# Fitting a helical minibinder to a VOC family protein

The target is a VOC family protein from Bacillota, and the binder is a 94-residue helical minibinder. All structures and binding outcomes here are computed; none has been measured in an experiment.

Target sequence: MNIHHIGYLVKRLEKAAAAFEALGYGREGDVTRDELRGIDILFLEKDGYRIELVSPYRPDSVVSGLLKTHKNAPYHICYGSGDFAADLAALEGGGYLRMGDPQAAPAIGGRRVVFLMHPAMGMIEVLEEKVPEEKGKAV

Starting binder sequence: SLKKEVKEVKKELKKARKKAHKDHKKKSGDDDDDDKEIMKVMKEFRSSVKKIVKKFRKMAKKKKNDDDKKEYTKLINELKQFAVAEARELALQR

Predicted starting complex, target first:
Amino acid sequence: MNIHHIGYLVKRLEKAAAAFEALGYGREGDVTRDELRGIDILFLEKDGYRIELVSPYRPDSVVSGLLKTHKNAPYHICYGSGDFAADLAALEGGGYLRMGDPQAAPAIGGRRVVFLMHPAMGMIEVLEEKVPEEKGKAV
Amino acid sequence: SLKKEVKEVKKELKKARKKAHKDHKKKSGDDDDDDKEIMKVMKEFRSSVKKIVKKFRKMAKKKKNDDDKKEYTKLINELKQFAVAEARELALQR
């Protein structure tokens, strides 16, 4: 799996975006509203590194509780998976606990994401980038 | 009533997170016990979500009204996300 992005929780999306742009980050697409999660998302890119800026837009969002104690800081790493089923099985075999079902994320074209927890590391996110269906049909 | 039930489960998940955090602070610093406690809490969250999803899916099968079915599905999906969010807060607060 490759690193896809660092999730970065901010109170004010456009102010944080301007601060990152002043450091030389470029915008990767537009602000996307994720209604399932109650958040606004903007991707920023610099030197091959991707930041997912996340801000709540409603009080019952998935990050509104976290924002009370963890303001303007990174809060997760997301890994891209080329073989979602195999990578999830390998992580679970290595002591990760899958938290919830894979659910679509509109900010990444509707591709599925899921969180997993490891007691020594905390929670990571895994993104289904591609499903390799043509692999290994040769005898 | 489905919305009320989801709100009650969200409160119970927050209570479980707060209890786990408090119990962890009371223990003298054995890292293996902390890892076991967080895994126990995470498994309990997952089990509770599964039970509620199963219950609400059974209720949705009894509905003839497509609008009610859509409301049940929407709230179930939101509850799943809330459960993950509570687990993430616990992992970060630890």

The site poses a mixed chemical problem. Target Leu66, Met99, Phe115, Met117 and Met123 offer a greasy surface, while Arg37, Arg58, Asp60 and Asp101 place charge around it. Exposed backbone at Arg98 and Pro119 adds polar partners. The starting binder covers this surface with helices 2 and 3. Its Met39 and Met42 pack on Met117, its Lys80 forms a salt bridge with Asp101, and its Arg88 lies against Tyr75, Phe115 and Met123. Each round applies its mutations to the working design, the best one so far.

## 1. Positions 87, 88, 92 and 94

Round 1 combines alanine 87 to asparagine, arginine 88 to lysine, leucine 92 to tyrosine and arginine 94 to threonine. It comes out far behind in the prediction, so the start remains the working design. Before the change, Arg88 packs on target Tyr75, Phe115 and Met123, Leu92 on Leu66, and Arg94 hydrogen-bonds to the backbone of Pro119. The model finds no reliable placement for the new side chains, so the contacts cannot say which mutation matters.

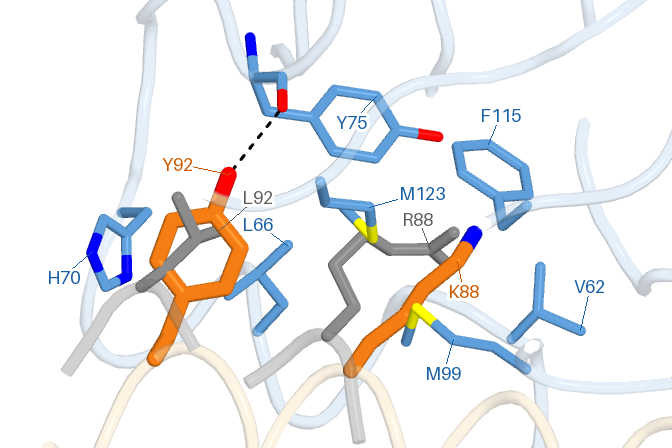
The old side chain is gray, the new one orange and the target blue: arginine 88 to lysine and leucine 92 to tyrosine, near Leu66, Tyr75, Phe115 and Met123. These views use one predicted model apiece and draw its polar contacts as dashes; only those that persist from model to model count as bonds in the text.

## 2. Positions 42 and 88

Round 2 pairs methionine 42 to leucine with arginine 88 to leucine. The predicted effect is negative, and neither mutation is kept. Leu42 holds Met99 and Met117 and adds Leu97. Leu88 keeps Phe115 and Met123 but loses Tyr75. Nearby, binder Glu89 gives up its hydrogen bond to the backbone of Leu66, and Gln81 its bond to Arg37. Lost polar contacts may outweigh the added grease, though the pair cannot be separated.

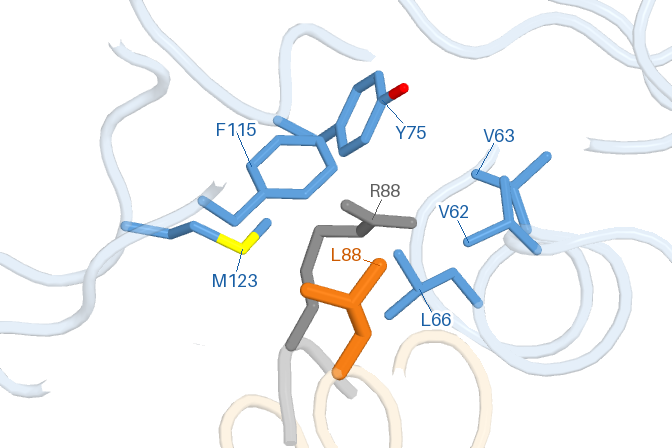
Arginine 88 to leucine, beside target Leu66, Tyr75, Phe115 and Met123.

## 3. Positions 42, 43, 81 and 92

Round 3 brings methionine 42 to isoleucine, lysine 43 to tyrosine, glutamine 81 to histidine and leucine 92 to methionine. A large predicted loss follows, and the working design stands. In it, Gln81 hydrogen-bonds to target Arg37 and Gln103 and packs on Leu36, while Lys43 lies on Leu97. None of the four replacements is placed with confidence, so the cause stays open.

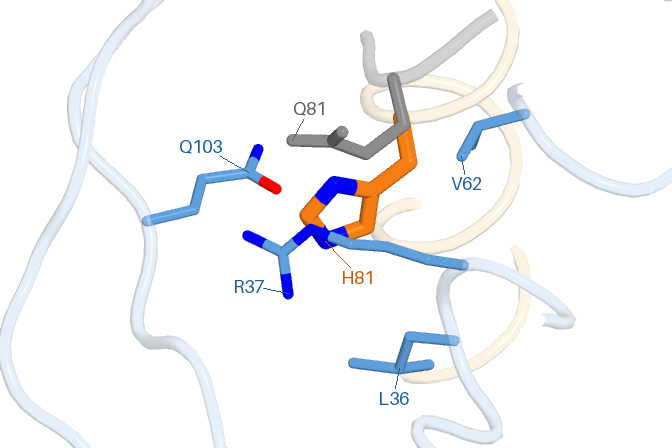
Glutamine 81 to histidine, with target Leu36, Arg37, Val62 and Gln103.

## 4. Positions 39 and 46

Round 4 joins methionine 39 to leucine and arginine 46 to valine. The pair is predicted to destabilize the complex strongly, and it is dropped. Met39 packs on Met117 and Pro119. Arg46 lies on Leu97 and hydrogen-bonds to the backbone of Arg98, a bond that valine's side chain cannot make. That may contribute, but the new placements are too uncertain to confirm it.

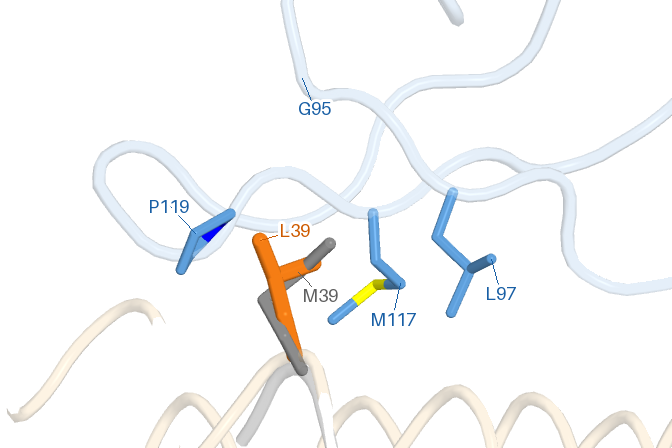
Methionine 39 to leucine, with target Gly95, Leu97, Met117 and Pro119.

## 5. Positions 78 and 80

Round 5 makes two mutations, glutamate 78 to arginine and lysine 80 to glutamine. It comes out ahead in the prediction and becomes the working design. Glu78 only packs on Leu36; Arg78 forms a salt bridge with target Glu35, despite sitting near the like charge of Arg58. Lys80 gives up its salt bridge with Asp101, but Gln80 hydrogen-bonds to both Asp101 and Gln103, and binder Arg57 now pairs with Asp101. The new polar pairings plausibly help, with credit shared.

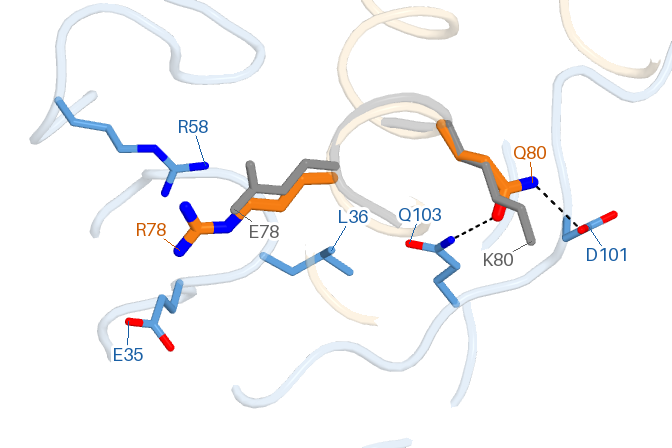
Glutamate 78 to arginine and lysine 80 to glutamine, near target Glu35, Leu36, Arg58, Asp101 and Gln103.

## 6. Positions 74 and 85

Round 6 couples lysine 74 to alanine with alanine 85 to methionine. The predicted loss is large, and the working design is unchanged. Position 74 has no steady target contact in either form. Ala85 packs on Val62, whereas Met85 reaches Tyr75 and Phe115. Meanwhile Arg88 loses Phe115, and both Ile38 and Met39 lose Met117. The longer side chain may crowd its neighbours.

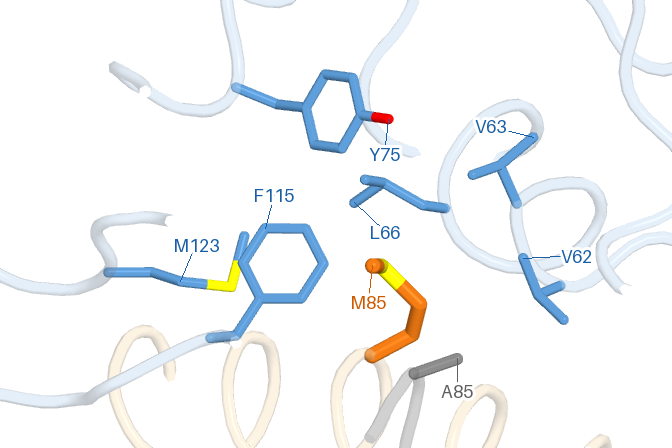
Alanine 85 to methionine, among target Val62, Leu66, Tyr75, Phe115 and Met123.

## 7. Positions 39, 77 and 91

Round 7 sets methionine 39 to arginine, asparagine 77 to glutamine and alanine 91 to tryptophan. The prediction barely moves, and the working design stays as it is. Arg39 trades Met117 for packing on Gly95 and a hydrogen bond to that residue's backbone, while keeping Pro119. Gln77 contacts Gln103 through a backbone hydrogen bond. Trp91 covers Met117, Pro119 and Gly122, where Ala91 had no steady contact. Losses elsewhere, including Arg88 from Phe115, may offset these gains.

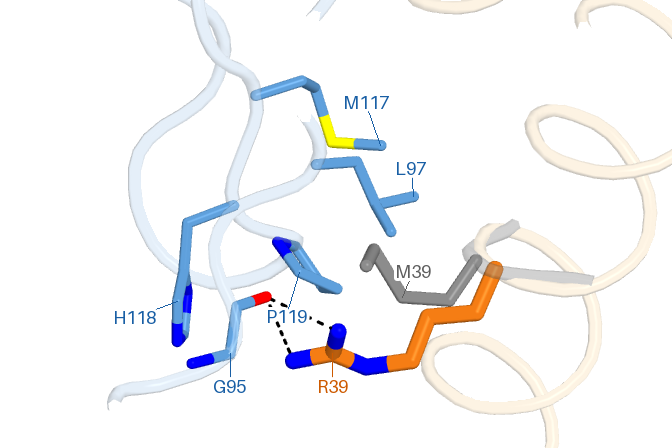
Methionine 39 to arginine, with target Gly95, Leu97, Met117 and Pro119.

## 8. Positions 77, 81 and 92

Round 8 applies asparagine 77 to methionine, glutamine 81 to tryptophan and leucine 92 to tryptophan. It falls behind in the prediction and is not carried forward. Met77 packs on Leu36, Arg37 and Gln103, and Trp81 turns to Val62, Leu66, Tyr75 and Phe115. Trp92, however, loses Leu92's contact with Leu66. The whole pose shifts, and Ile38 and Met39 leave Met117. Two added tryptophans may simply be too bulky for the original fit.

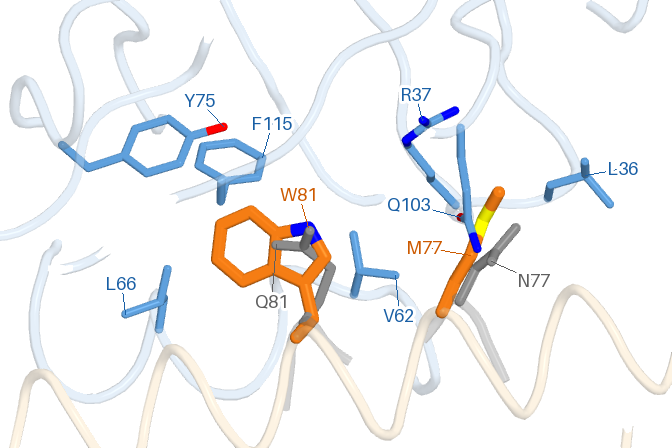
Glutamine 81 to tryptophan and asparagine 77 to methionine, the old binder laid onto the new pose, near target Leu36, Val62, Tyr75 and Phe115.

## 9. Positions 78, 80 and 81

Round 9 changes three neighbours: arginine 78 to isoleucine, glutamine 80 to histidine and glutamine 81 to arginine. The complex is predicted to be much weaker, so the working design holds. Ile78 cannot keep Arg78's salt bridge with Glu35, and Arg81 brings positive charge to a position that packs on target Arg37. Either could hurt, but no new side chain has a dependable placement.

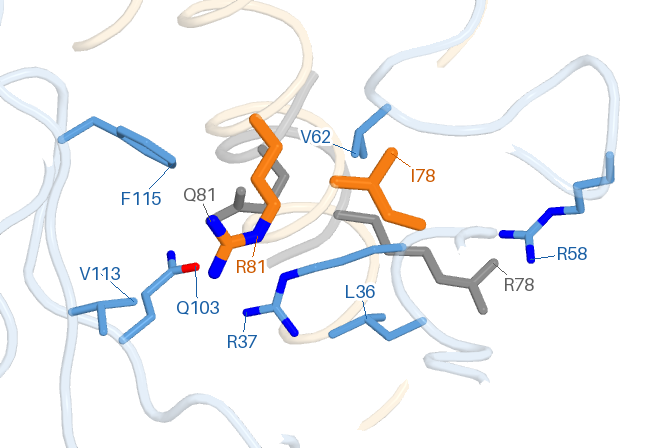
Glutamine 81 to arginine and arginine 78 to isoleucine, with target Leu36, Arg37, Arg58 and Gln103.

## 10. Positions 21, 67, 88 and 91

Round 10 carries histidine 21 to lysine, aspartate 67 to lysine, arginine 88 to phenylalanine and alanine 91 to tryptophan. This is a predicted gain, and all four mutations enter the working design. Positions 21 and 67 have no steady target contact before or after. Phe88 keeps Tyr75 and Met123 and adds Leu66 and His70, though it gives up Phe115. Trp91 packs on Met117, Pro119, Met121 and Gly122 and hydrogen-bonds to the backbone of Pro119. Large aromatic surfaces probably suit these greasy patches.

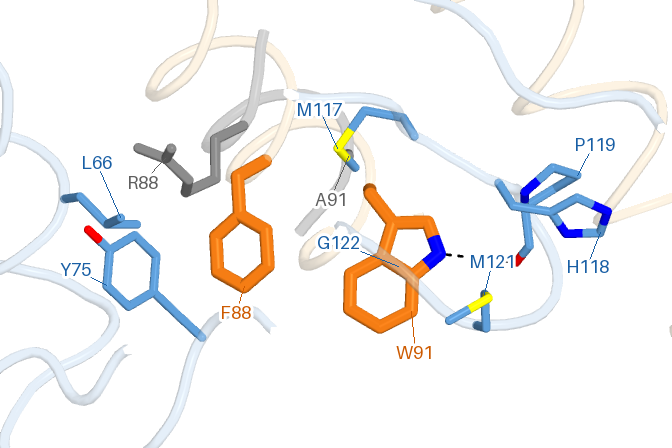
Arginine 88 to phenylalanine and alanine 91 to tryptophan, near target Leu66, Tyr75, Met117, Pro119 and Gly122.

## 11. Positions 83 and 87

Round 11 tests alanine 83 to isoleucine and alanine 87 to valine. It lands far behind in the prediction, and both alanines stay. The direct contacts look better: Ile83 packs on Met99, and Val87 on Met99 and Met117. Yet binder Phe45 and Arg46 lose Met99, and Ile38 loses Pro119. Added bulk may push these neighbours away, though the contacts do not fully explain so large a loss.

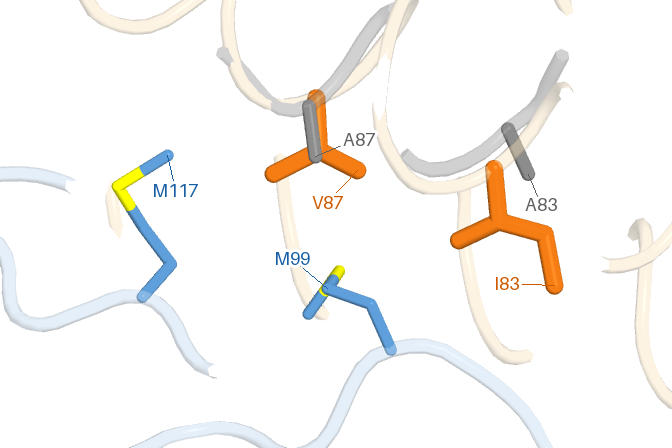
Alanine 87 to valine and alanine 83 to isoleucine, beside target Met99 and Met117.

## 12. Positions 39, 42 and 82

Round 12 unites methionine 39 to arginine, methionine 42 to leucine and phenylalanine 82 to tyrosine. The trio is predicted to stabilize the complex and joins the working design. Arg39 again reaches the backbone of Gly95 and packs on Pro119. Leu42 keeps Leu97 but loses Met117. Tyr82 still packs on Val62 and adds a hydrogen bond to the backbone of Asp60. Extra polar contacts at the rim are a likely benefit, but the three are not separated.

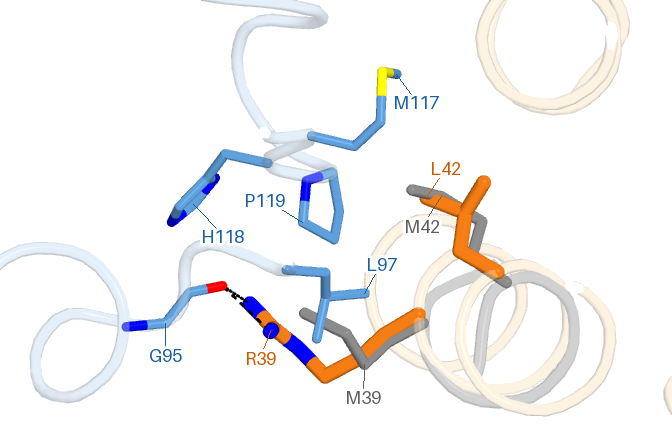
Methionine 39 to arginine and methionine 42 to leucine, with target Gly95, Leu97, Met117 and Pro119.

## 13. Positions 42 and 80

Round 13 introduces leucine 42 to serine and glutamine 80 to aspartate. The predicted effect is strongly negative, and the mutations are discarded. Ser42 only grazes Leu97, on which Leu42 packs. Asp80 hydrogen-bonds to the backbone of Asp101 but sits close to that residue's like charge, and Arg57 loses its salt bridge there. Lost greasy contact and charge repulsion are both plausible causes.

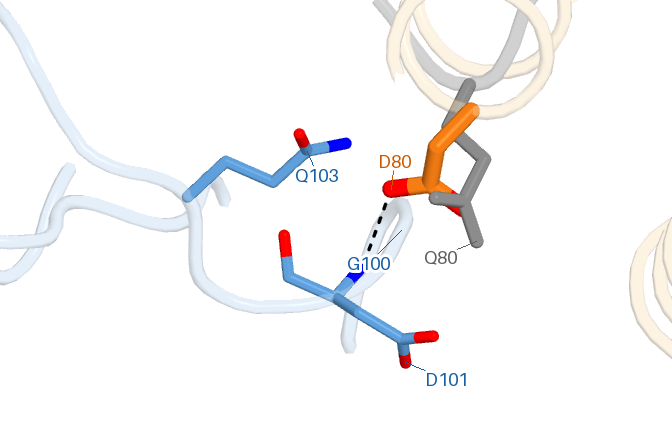
Glutamine 80 to aspartate, facing target Gly100, Asp101 and Gln103.

## 14. Positions 78 and 84

Round 14 couples arginine 78 to tryptophan with valine 84 to alanine. It moves ahead in the prediction and becomes the working design. Arg78 packs on Leu36 and pairs with Asp60, with Arg58's like charge nearby. Trp78 packs on Leu36, Asp60, Ser61 and Val62 and hydrogen-bonds to the backbone of Asp60. Ala84 keeps Phe115 but loses Met123. The broader, uncharged tryptophan probably suits this patch, although Ala84 may contribute.

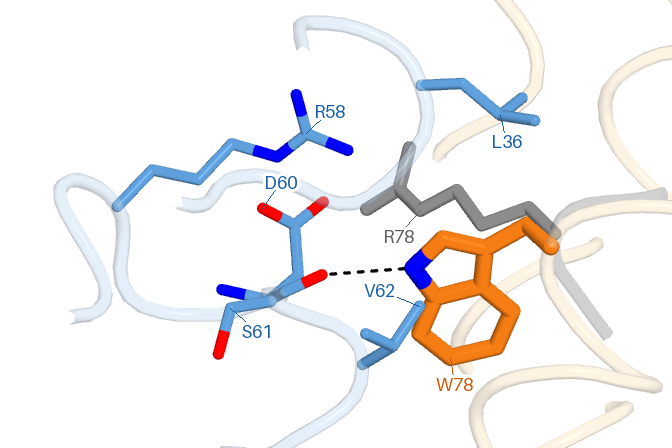
Arginine 78 to tryptophan, among target Leu36, Arg58, Asp60, Ser61 and Val62.

## 15. Positions 78 and 85

Round 15 returns tryptophan 78 to arginine and changes alanine 85 to methionine. The result is a predicted loss, so Trp78 and Ala85 remain. Arg78 regains the salt bridge with Asp60 but loses Ser61 and Val62 and again lies near Arg58. Met85 exchanges Leu66 for Val63, Tyr75, Phe115 and Met123. More contacts at position 85 do not rescue the pair; the smaller Trp78 footprint left by arginine may be part of the reason.

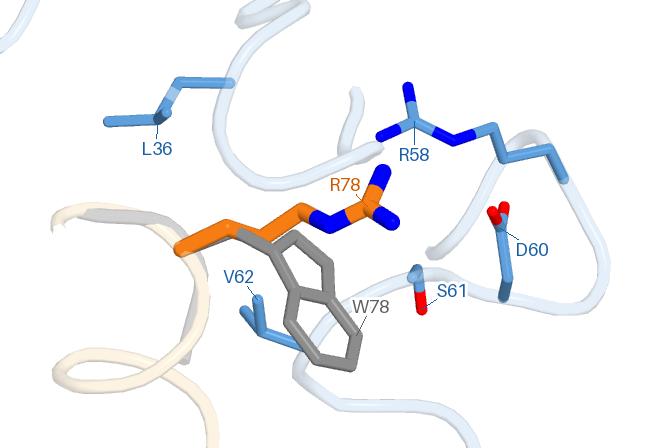
Tryptophan 78 to arginine, with target Leu36, Arg58, Asp60, Ser61 and Val62.

## 16. Positions 84, 88 and 89

Round 16 makes alanine 84 to glutamate, phenylalanine 88 to alanine and glutamate 89 to aspartate. It trails in the prediction, and the working design is retained. Glu84 keeps Phe115 and hydrogen-bonds to its backbone. Asp89 preserves both Leu66 packing and the bond to Thr69. Ala88, however, keeps only Met123, losing Leu66, His70 and Tyr75. That lost aromatic surface is a likely contributor, not a proven sole cause.

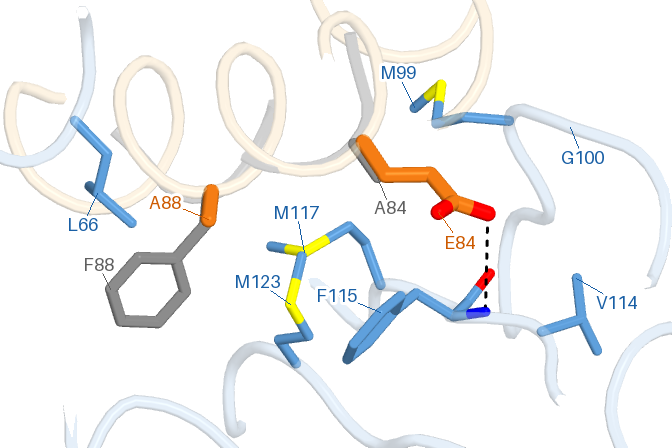
Phenylalanine 88 to alanine and alanine 84 to glutamate, near target Leu66, Phe115, Met117 and Met123.

The best design overall is the one from round 14, predicted to be far better than the start.

Final binder sequence: SLKKEVKEVKKELKKARKKAKKDHKKKSGDDDDDDKEIRKVLKEFRSSVKKIVKKFRKMAKKKKNDKDKKEYTKLINWLQQYAAAEAFELWLQR

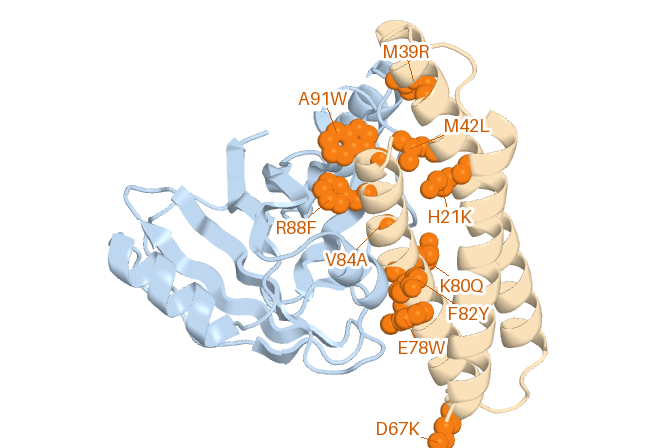
The whole final complex, with the target pale blue, the binder pale orange and the side chains that differ from the start shown as orange spheres.

## What this target wants from a binder

No round isolates a single mutation, so these lessons are what the predictions favor, not settled rules.

On helix 3, they favor broad aromatic side chains at 78, 88 and 91. Trp78 covers Leu36 through Val62, Phe88 meets Leu66, His70, Tyr75 and Met123, and Trp91 covers Met117 through Gly122. Trp91 appears in one neutral round and one gain, so its benefit depends on context or companions. Aromatics are not welcome everywhere: tryptophans at 81 and 92 arrive together in a losing round.

Small side chains look safest at 85 and 87, since every larger replacement there falls in a losing combination. Alanine is also favored at 84, with less certainty.

Around the rim, polar side chains fit best. Gln80 suits Asp101 better than aspartate appears to, and Arg39 can reach the backbone of Gly95. Arg46 and Gln81 are worth keeping, because their replacements appear only in losing rounds. Position 42 calls for a greasy side chain over Leu97; leucine appears in both a loss and a gain, while serine comes with a large loss.

The main things to avoid are negative charge beside Asp101, extra bulk where alanines fit closely, and shrinking the aromatic surface at 88.